# Fitting a nanobody to ribonuclease H

A tyrosine sits on a strand of ribonuclease H from Bacteria candidate phyla, offering a binder both a ring to lean on and a hydrogen-bonding partner. Nearby lie two helix leucines and loops carrying lysines.

The target: MLVHLYTDGGSRGNPGPSAIGFVIYKLDKFNKLDQLDQSGLCIGNTTNNVAEYKALIYALARCQELGAKQVNCFLDSLLVVNQLNGKFKIKDAKLIPLAQKIKTLEKNFEGVSYTYIPREKNRLADSLVNEALNYR

The starting nanobody: EVQLQASGGGLVQPGGSLRLSCAASGITSTILVMSWYRQAPGKQREVVATIDDRGETLYQDSVEGRFTISRDMAKNTVYLQMNSLKPEDTAVYFCNAQLESIPPVEYWGQGTQVTVSS

The predicted pose of the binder on its target:
Amino acid sequence: MLVHLYTDGGSRGNPGPSAIGFVIYKLDKFNKLDQLDQSGLCIGNTTNNVAEYKALIYALARCQELGAKQVNCFLDSLLVVNQLNGKFKIKDAKLIPLAQKIKTLEKNFEGVSYTYIPREKNRLADSLVNEALNYR
Amino acid sequence: EVQLQASGGGLVQPGGSLRLSCAASGITSTILVMSWYRQAPGKQREVVATIDDRGETLYQDSVEGRFTISRDMAKNTVYLQMNSLKPEDTAVYFCNAQLESIPPVEYWGQGTQVTVSS
Repeated sequence: MLVHLYTDGGSRGNPGPSAIGFVIYKLDKFNKLDQLDQSGLCIGNTTNNVAEYKALIYALARCQELGAKQVNCFLDSLLVVNQLNGKFKIKDAKLIPLAQKIKTLEKNFEGVSYTYIPREKNRLADSLVNEALNYR
Repeated sequence: EVQLQASGGGLVQPGGSLRLSCAASGITSTILVMSWYRQAPGKQREVVATIDDRGETLYQDSVEGRFTISRDMAKNTVYLQMNSLKPEDTAVYFCNAQLESIPPVEYWGQGTQVTVSS
């Protein structure tokens, strides 16, 4: 099963109260997106970048539970996409173990890809983050 | 057909400056990301600097503080201002553009030689 995964993470302050959001779509036989799941939840006080990485960790774990084999991930963070695609080095001590966890999760799939998208194309995941933060 | 034309390379002394430019033509969708890469002899091509559609930038550690990437959205052109050049910056510099699509589509320019030597 091929899924498209949209994730977002954010904080109010950096560091500050933080949340993650994600949306999982399955492509049907006509290449149309059918939503399988969505979630938003608070993750405590952290940074924007930690929240972005954790959103992906939670979402990939959920994709595995749903039986996905190929996961195409879409993020509006150029830094995270470039770090996960090996274009830029991860030097932040808080991010290194999170990236390692993502690398371990990738092994549960036949393939995982990371694509940068503009924020306006990630509105639902962003709204799940904001909704979680607003009702914390 | 999308084409990227890079220019502005040349020979400079250490401590000198160059400004690279890369104009994209034949564009049919939004350019999300423009980047400069470089490849020195015997080395793999590496990203030097990247700029997104919001103007947010990323730099390779070895050039941060010396190089500045910028773009003119109206002209579909990306620039690389290279200051305080070092012999280690000697390479062919390539521009790259990622257009909005699924899967993503990238286009490469030809490349322009930058040589830093005394």

All structures and binding changes here are computed predictions, with none measured in an experiment. Residues are numbered sequentially along each chain, not by an antibody scheme.

That tyrosine is target Y116. At the start, binder V33 and D52 rest against it and target L78, while binder L58 covers target L78, L79, N82 and F88. Each trial makes script-chosen swaps in the binding loops (CDR1 to CDR3) of the current lead, the best design so far.

## Between the helix and the strand

What does T50F do in CDR2? It is predicted to weaken binding. The threonine only grazes target L78, N82 and F88, whereas phenylalanine presses on them. Binder D52 loses target L78, however, so the ring may crowd its neighbour.

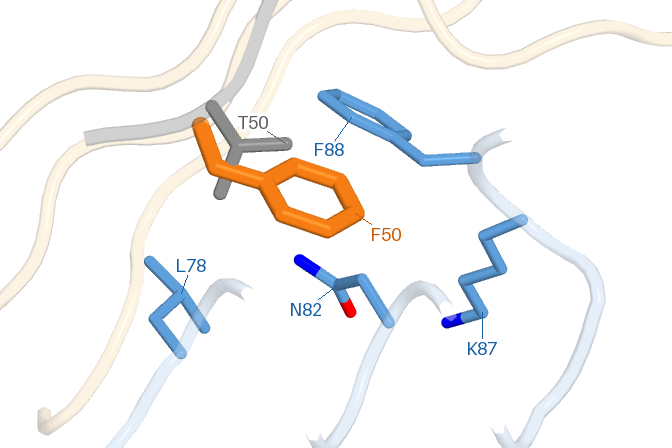
T50F, with the old side chain in gray, the new one in orange, and target L78, N82, K87 and F88 in blue. Here and below, any dashes link polar atoms that lie close in one sampled model; the text goes by what most predictions agree on, which may be fewer bonds.

How does L32I + D52Y + L58P + Y59R fare? It underperforms badly in silico. The original residues reach from target P118 across to F88, and the variant has no reliable placement, leaving the blame unassigned.

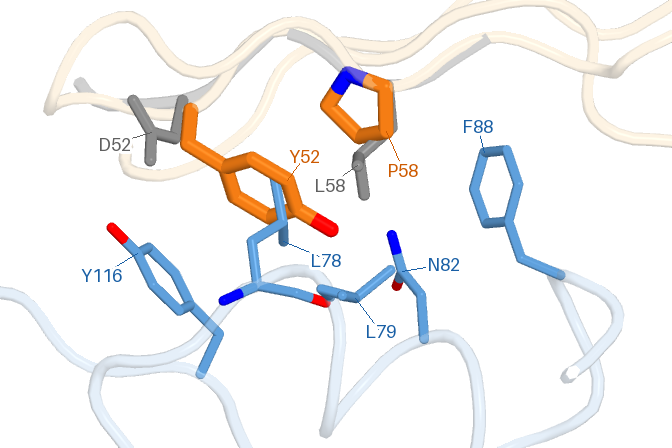
D52Y + L58P overlaid on the earlier pose, with target L78, L79, N82, F88 and Y116.

What about D52F + Y59W in CDR2? This is a large predicted loss, again without a trustworthy pose. Phenylalanine's side chain cannot take over D52's hydrogen bond to target Y116, and tryptophan adds bulk near target F88. Either could matter.

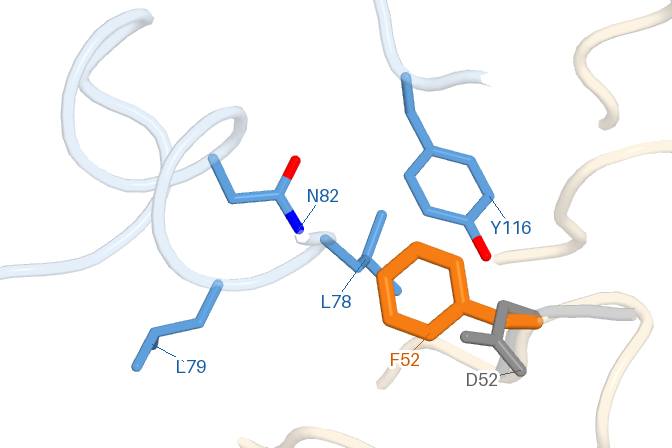
D52F overlaid on the earlier pose, with target L78, L79, N82 and Y116.

What comes of V33I + D53E, each a carbon larger? The pair is expected to enhance affinity greatly, and becomes the current lead. In CDR1, I33 keeps target L78 and Y116. In CDR2, E53 retains the hydrogen bond to Y116, now lies against it too, and escapes the like charge of target E120. A snugger fit is plausible, though neither swap is tested alone.

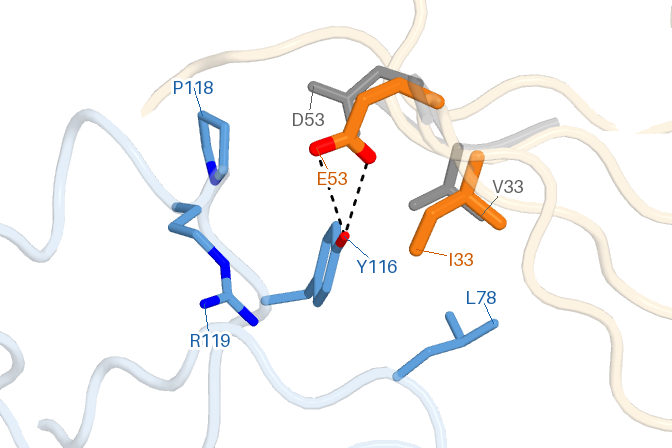
V33I + D53E beside target L78, Y116, P118 and R119.

Where does I33L + L58K take that design? It is far less likely to bind, by the model. The nanobody relocates, putting L33 on target N31 and K32, and K58 on target F30 and N31. A charge may suit L58's largely hydrophobic patch poorly.

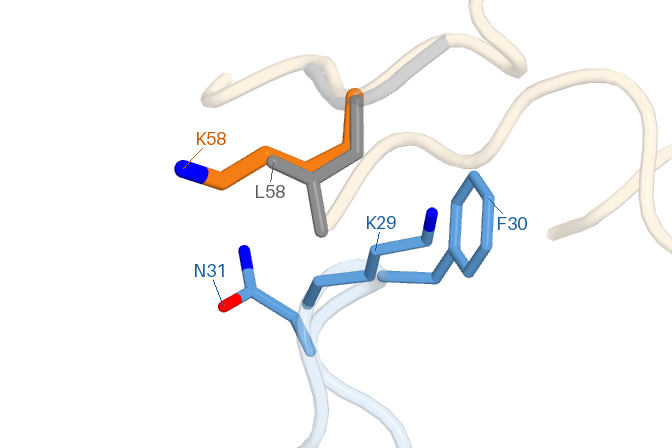
L58K near target K29, F30 and N31, with the old binder overlaid on the new pose.

And D52V + Y59L? These swaps are expected to reduce affinity. L59 skims target F88 as tyrosine does. V52 still meets target L78 and Y116 but drops the hydrogen bond, a possible cause. Binder I33, T50 and L58 also lose target L78, F88 and N82, respectively.

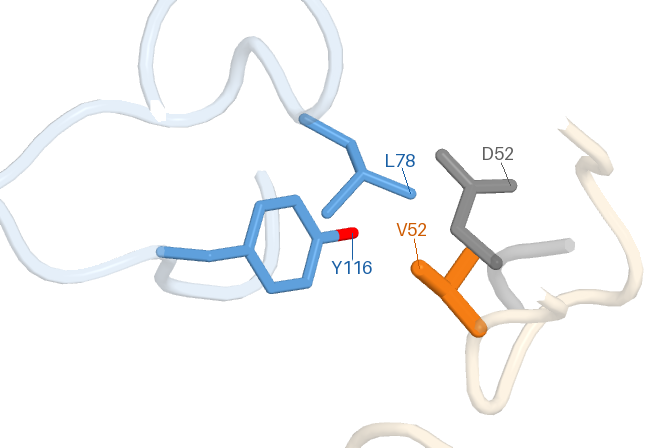
D52V beside target L78 and Y116.

How does L32W + L58Y compare? It is predicted to weaken binding sharply, and no dependable pose emerges. In the current lead, L32 lies on target Y116 and P118, and L58 on the helix and F88. Larger rings may not fit these spaces.

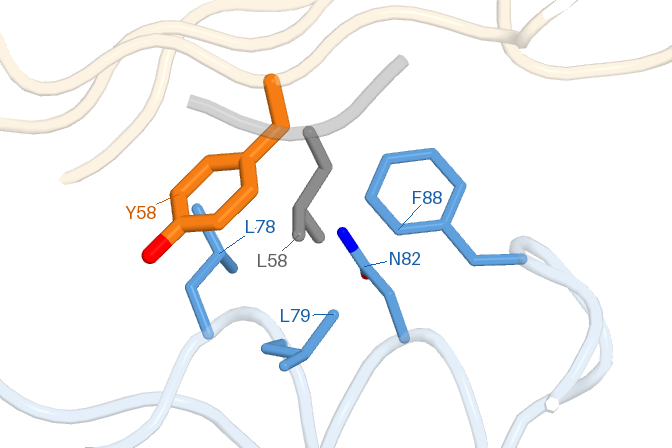
L58Y with target L78, L79, N82 and F88.

What follows from I33Y + E53F + L58W + Y59A? A large predicted loss follows, with the placement uncertain. Aromatics replace residues touching target Y116 or L78, while position 59 sheds its ring beside target F88. Crowding is one possible explanation.

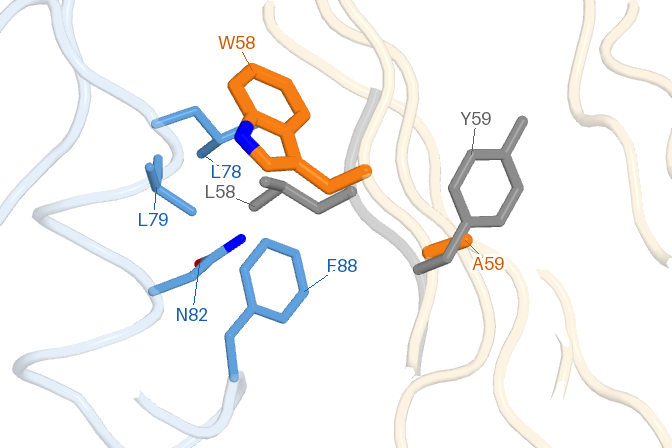
L58W + Y59A with target L78, L79, N82 and F88.

## The rim and CDR3

What is the effect of R54S + I102V? It underperforms in silico. In CDR3, V102 keeps target F74, but in CDR2, serine loses arginine's hydrogen bond to the backbone of target D76, perhaps for lack of reach. Although binder E56 gains target L78, binder E53 nears target E120, and binder E64 loses a salt bridge to target K91.

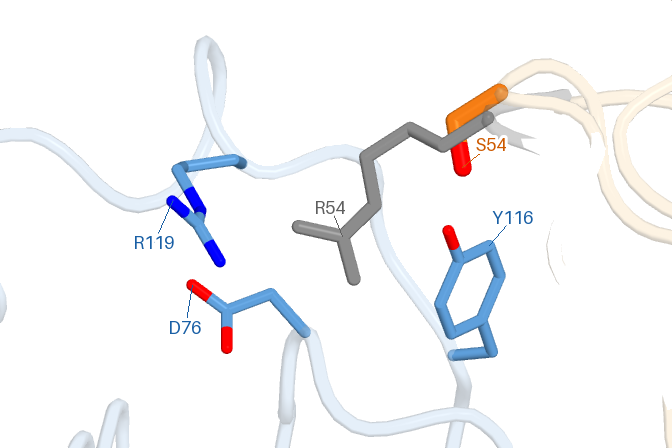
R54S with target D76, Y116 and R119.

How about V105I in CDR3? Predicted binding is essentially unchanged, so the current lead stays. Neither side chain makes lasting contact with the target, which probably leaves the extra carbon nothing to do.

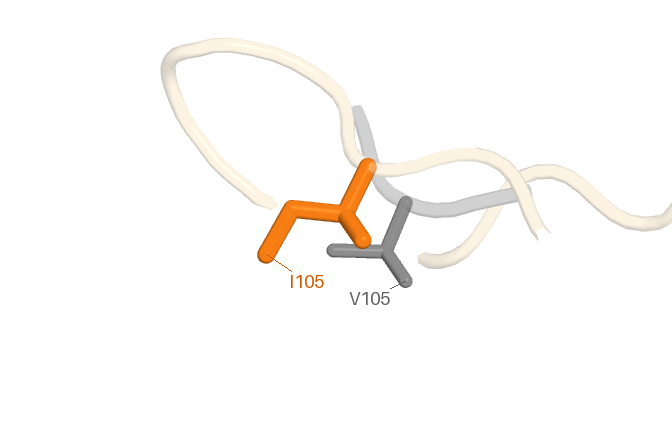
V105I, with no target residue near enough to draw.

## CDR1 and its neighbours

What happens with I33N alone? It is expected to reduce affinity steeply, and the model cannot place the binder with confidence. Isoleucine nestles against target L78 and Y116. Asparagine is similar in size but polar, suggesting that this spot needs a hydrophobic side chain.

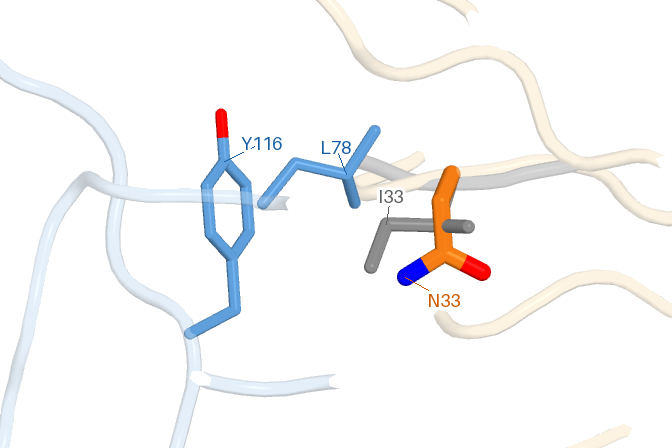
I33N overlaid on the earlier pose, with target L78 and Y116.

How does L32F + I33Y + R54Y + E56F do? It underperforms by a wide margin in silico. The replaced residues touch target D76, L78, Y116 and P118. So many rings may overfill that surface, but there is no credible pose to check.

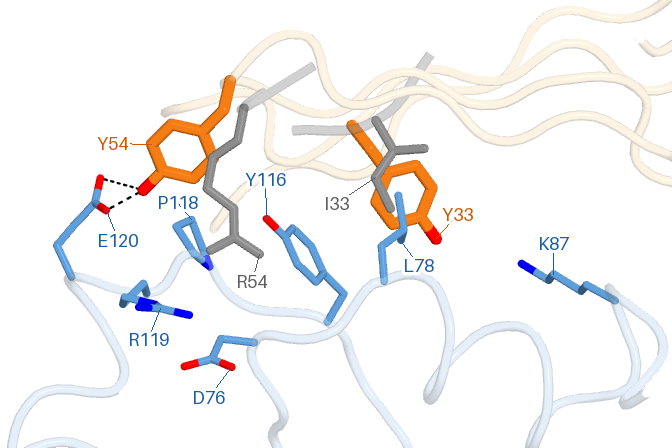
R54Y + I33Y among target D76, L78, K87, Y116, P118, R119 and E120.

What does S29L + T30P + T50V + E100D bring? It brings a predicted gain and becomes the current lead. Positions 29 and 30 stay clear of the target. V50 keeps target L78 and F88, D100 in CDR3 keeps the salt bridge to target K121, and binder E64 loses its bridge to target K91. Trading threonine's hydroxyl for a methyl may suit those oily neighbours, but the contacts single out no swap.

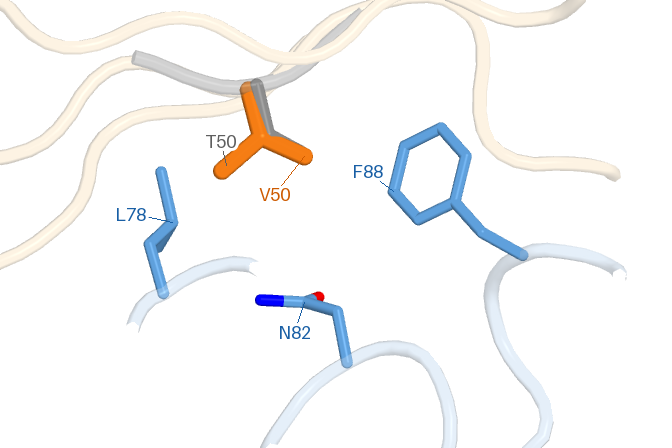
T50V beside target L78, N82 and F88.

And L32I + Q98F? By the model, this variant is much less likely to bind, and its pose changes. Position 32 trades target P118 for L78 while keeping Y116. In CDR3, Q98 merely brushes target Y116, whereas F98 leans on target L78 and K87, possibly displacing the usual arrangement.

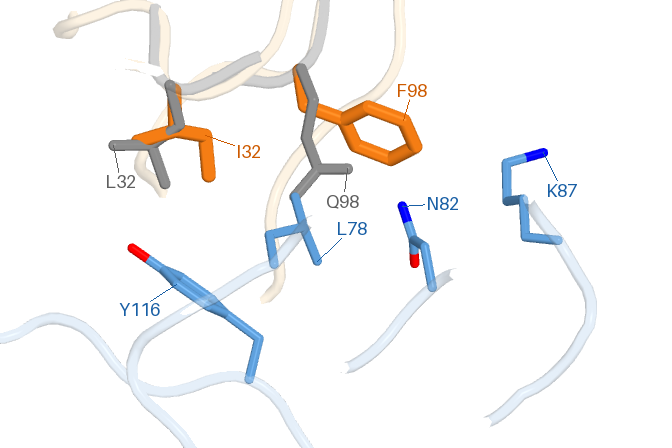
L32I + Q98F with target L78, N82, K87 and Y116, the old binder overlaid on the new pose.

## Along CDR2

What does R54Q + E56I change? It is predicted to weaken binding. I56, like the glutamate, hardly reaches target L78. Q54 only grazes target Y116 and R119, losing the bond to D76. As with serine, relieving repulsion from target R119 seems insufficient compensation.

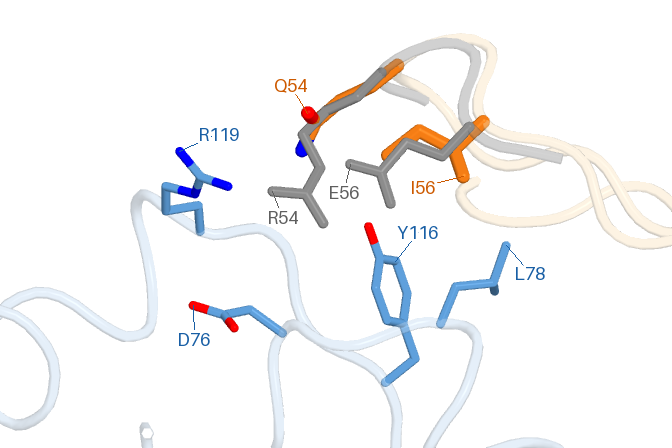
R54Q + E56I with target D76, L78, Y116 and R119.

How does D52N fare? It outperforms in silico and becomes the current lead. Asparagine keeps the packing against target L78 and Y116 and the hydrogen bond to Y116, so contacts alone do not explain the result. A neutral amide may be easier to bury than a charge.

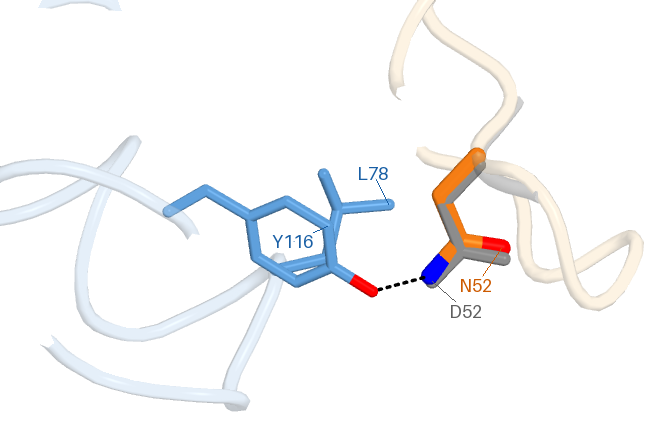
D52N beside target L78 and Y116.

What about L32Y + I33Y + Y59Q + D100Q? The predicted loss is large. Y32 leaves target Y116 and P118, while Y33 and Q59 only skim the target's F30 to K32 stretch. Q100 exchanges the salt bridge with target K121 for a hydrogen bond to the backbone of target N31. The binder appears to abandon its site.

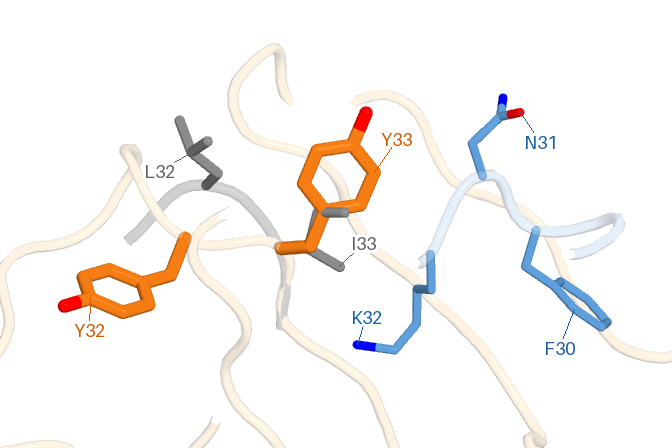
L32Y + I33Y near target F30, N31 and K32, with the old binder overlaid on the new pose.

What does L58V do alone? It is expected to reduce affinity. Valine holds target L78, L79 and F88 but loses N82, suggesting that leucine's extra reach matters.

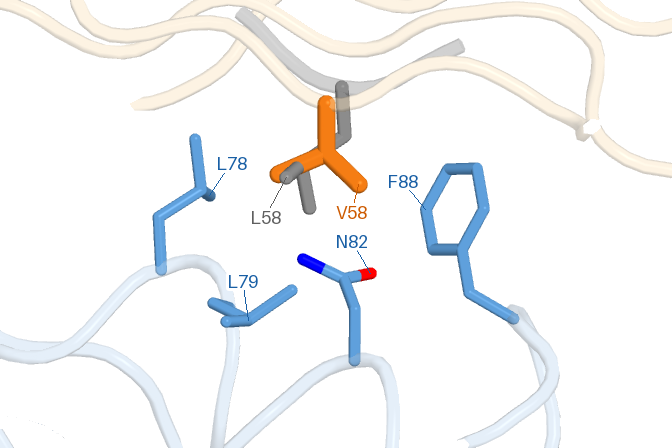
L58V with target L78, L79, N82 and F88.

## The whole interface

The best design carries S29L + T30P + V33I + T50V + D52N + D53E + E100D. It far outperforms the start in silico, with a confidently modelled interface.

Its sequence: EVQLQASGGGLVQPGGSLRLSCAASGITLPILIMSWYRQAPGKQREVVAVINERGETLYQDSVEGRFTISRDMAKNTVYLQMNSLKPEDTAVYFCNAQLDSIPPVEYWGQGTQVTVSS

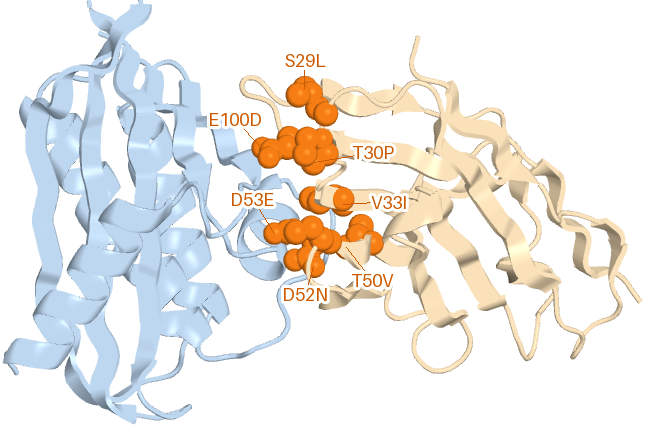
The final complex, with the target in pale blue, the binder in pale orange and the changed side chains as orange spheres.

The predictions favor a close fit around target L78, F88 and Y116, built from modest hydrophobic binder residues: leucine at 32 and 58, isoleucine at 33 and something small, such as valine, at 50. They also favor hydrogen bonds to target Y116, from neutral asparagine at 52 and, less certainly, glutamate at 53.

Around that core, binder D61 and D100 pair with target K91 and K121, binder Y37 hydrogen-bonds to target K87, and binder I102 and P104 cover target F74 and T115. Variants replacing R54 all underperform in silico, though none changes it alone and its bond to target D76 is absent from the final model.

What the predictions disfavor is a polar residue at 33, a shorter one at 58 and added bulk in the core. Every trial that introduces an aromatic ring is a predicted loss, albeit usually alongside other swaps, so small adjustments of size and charge look the better route on this surface.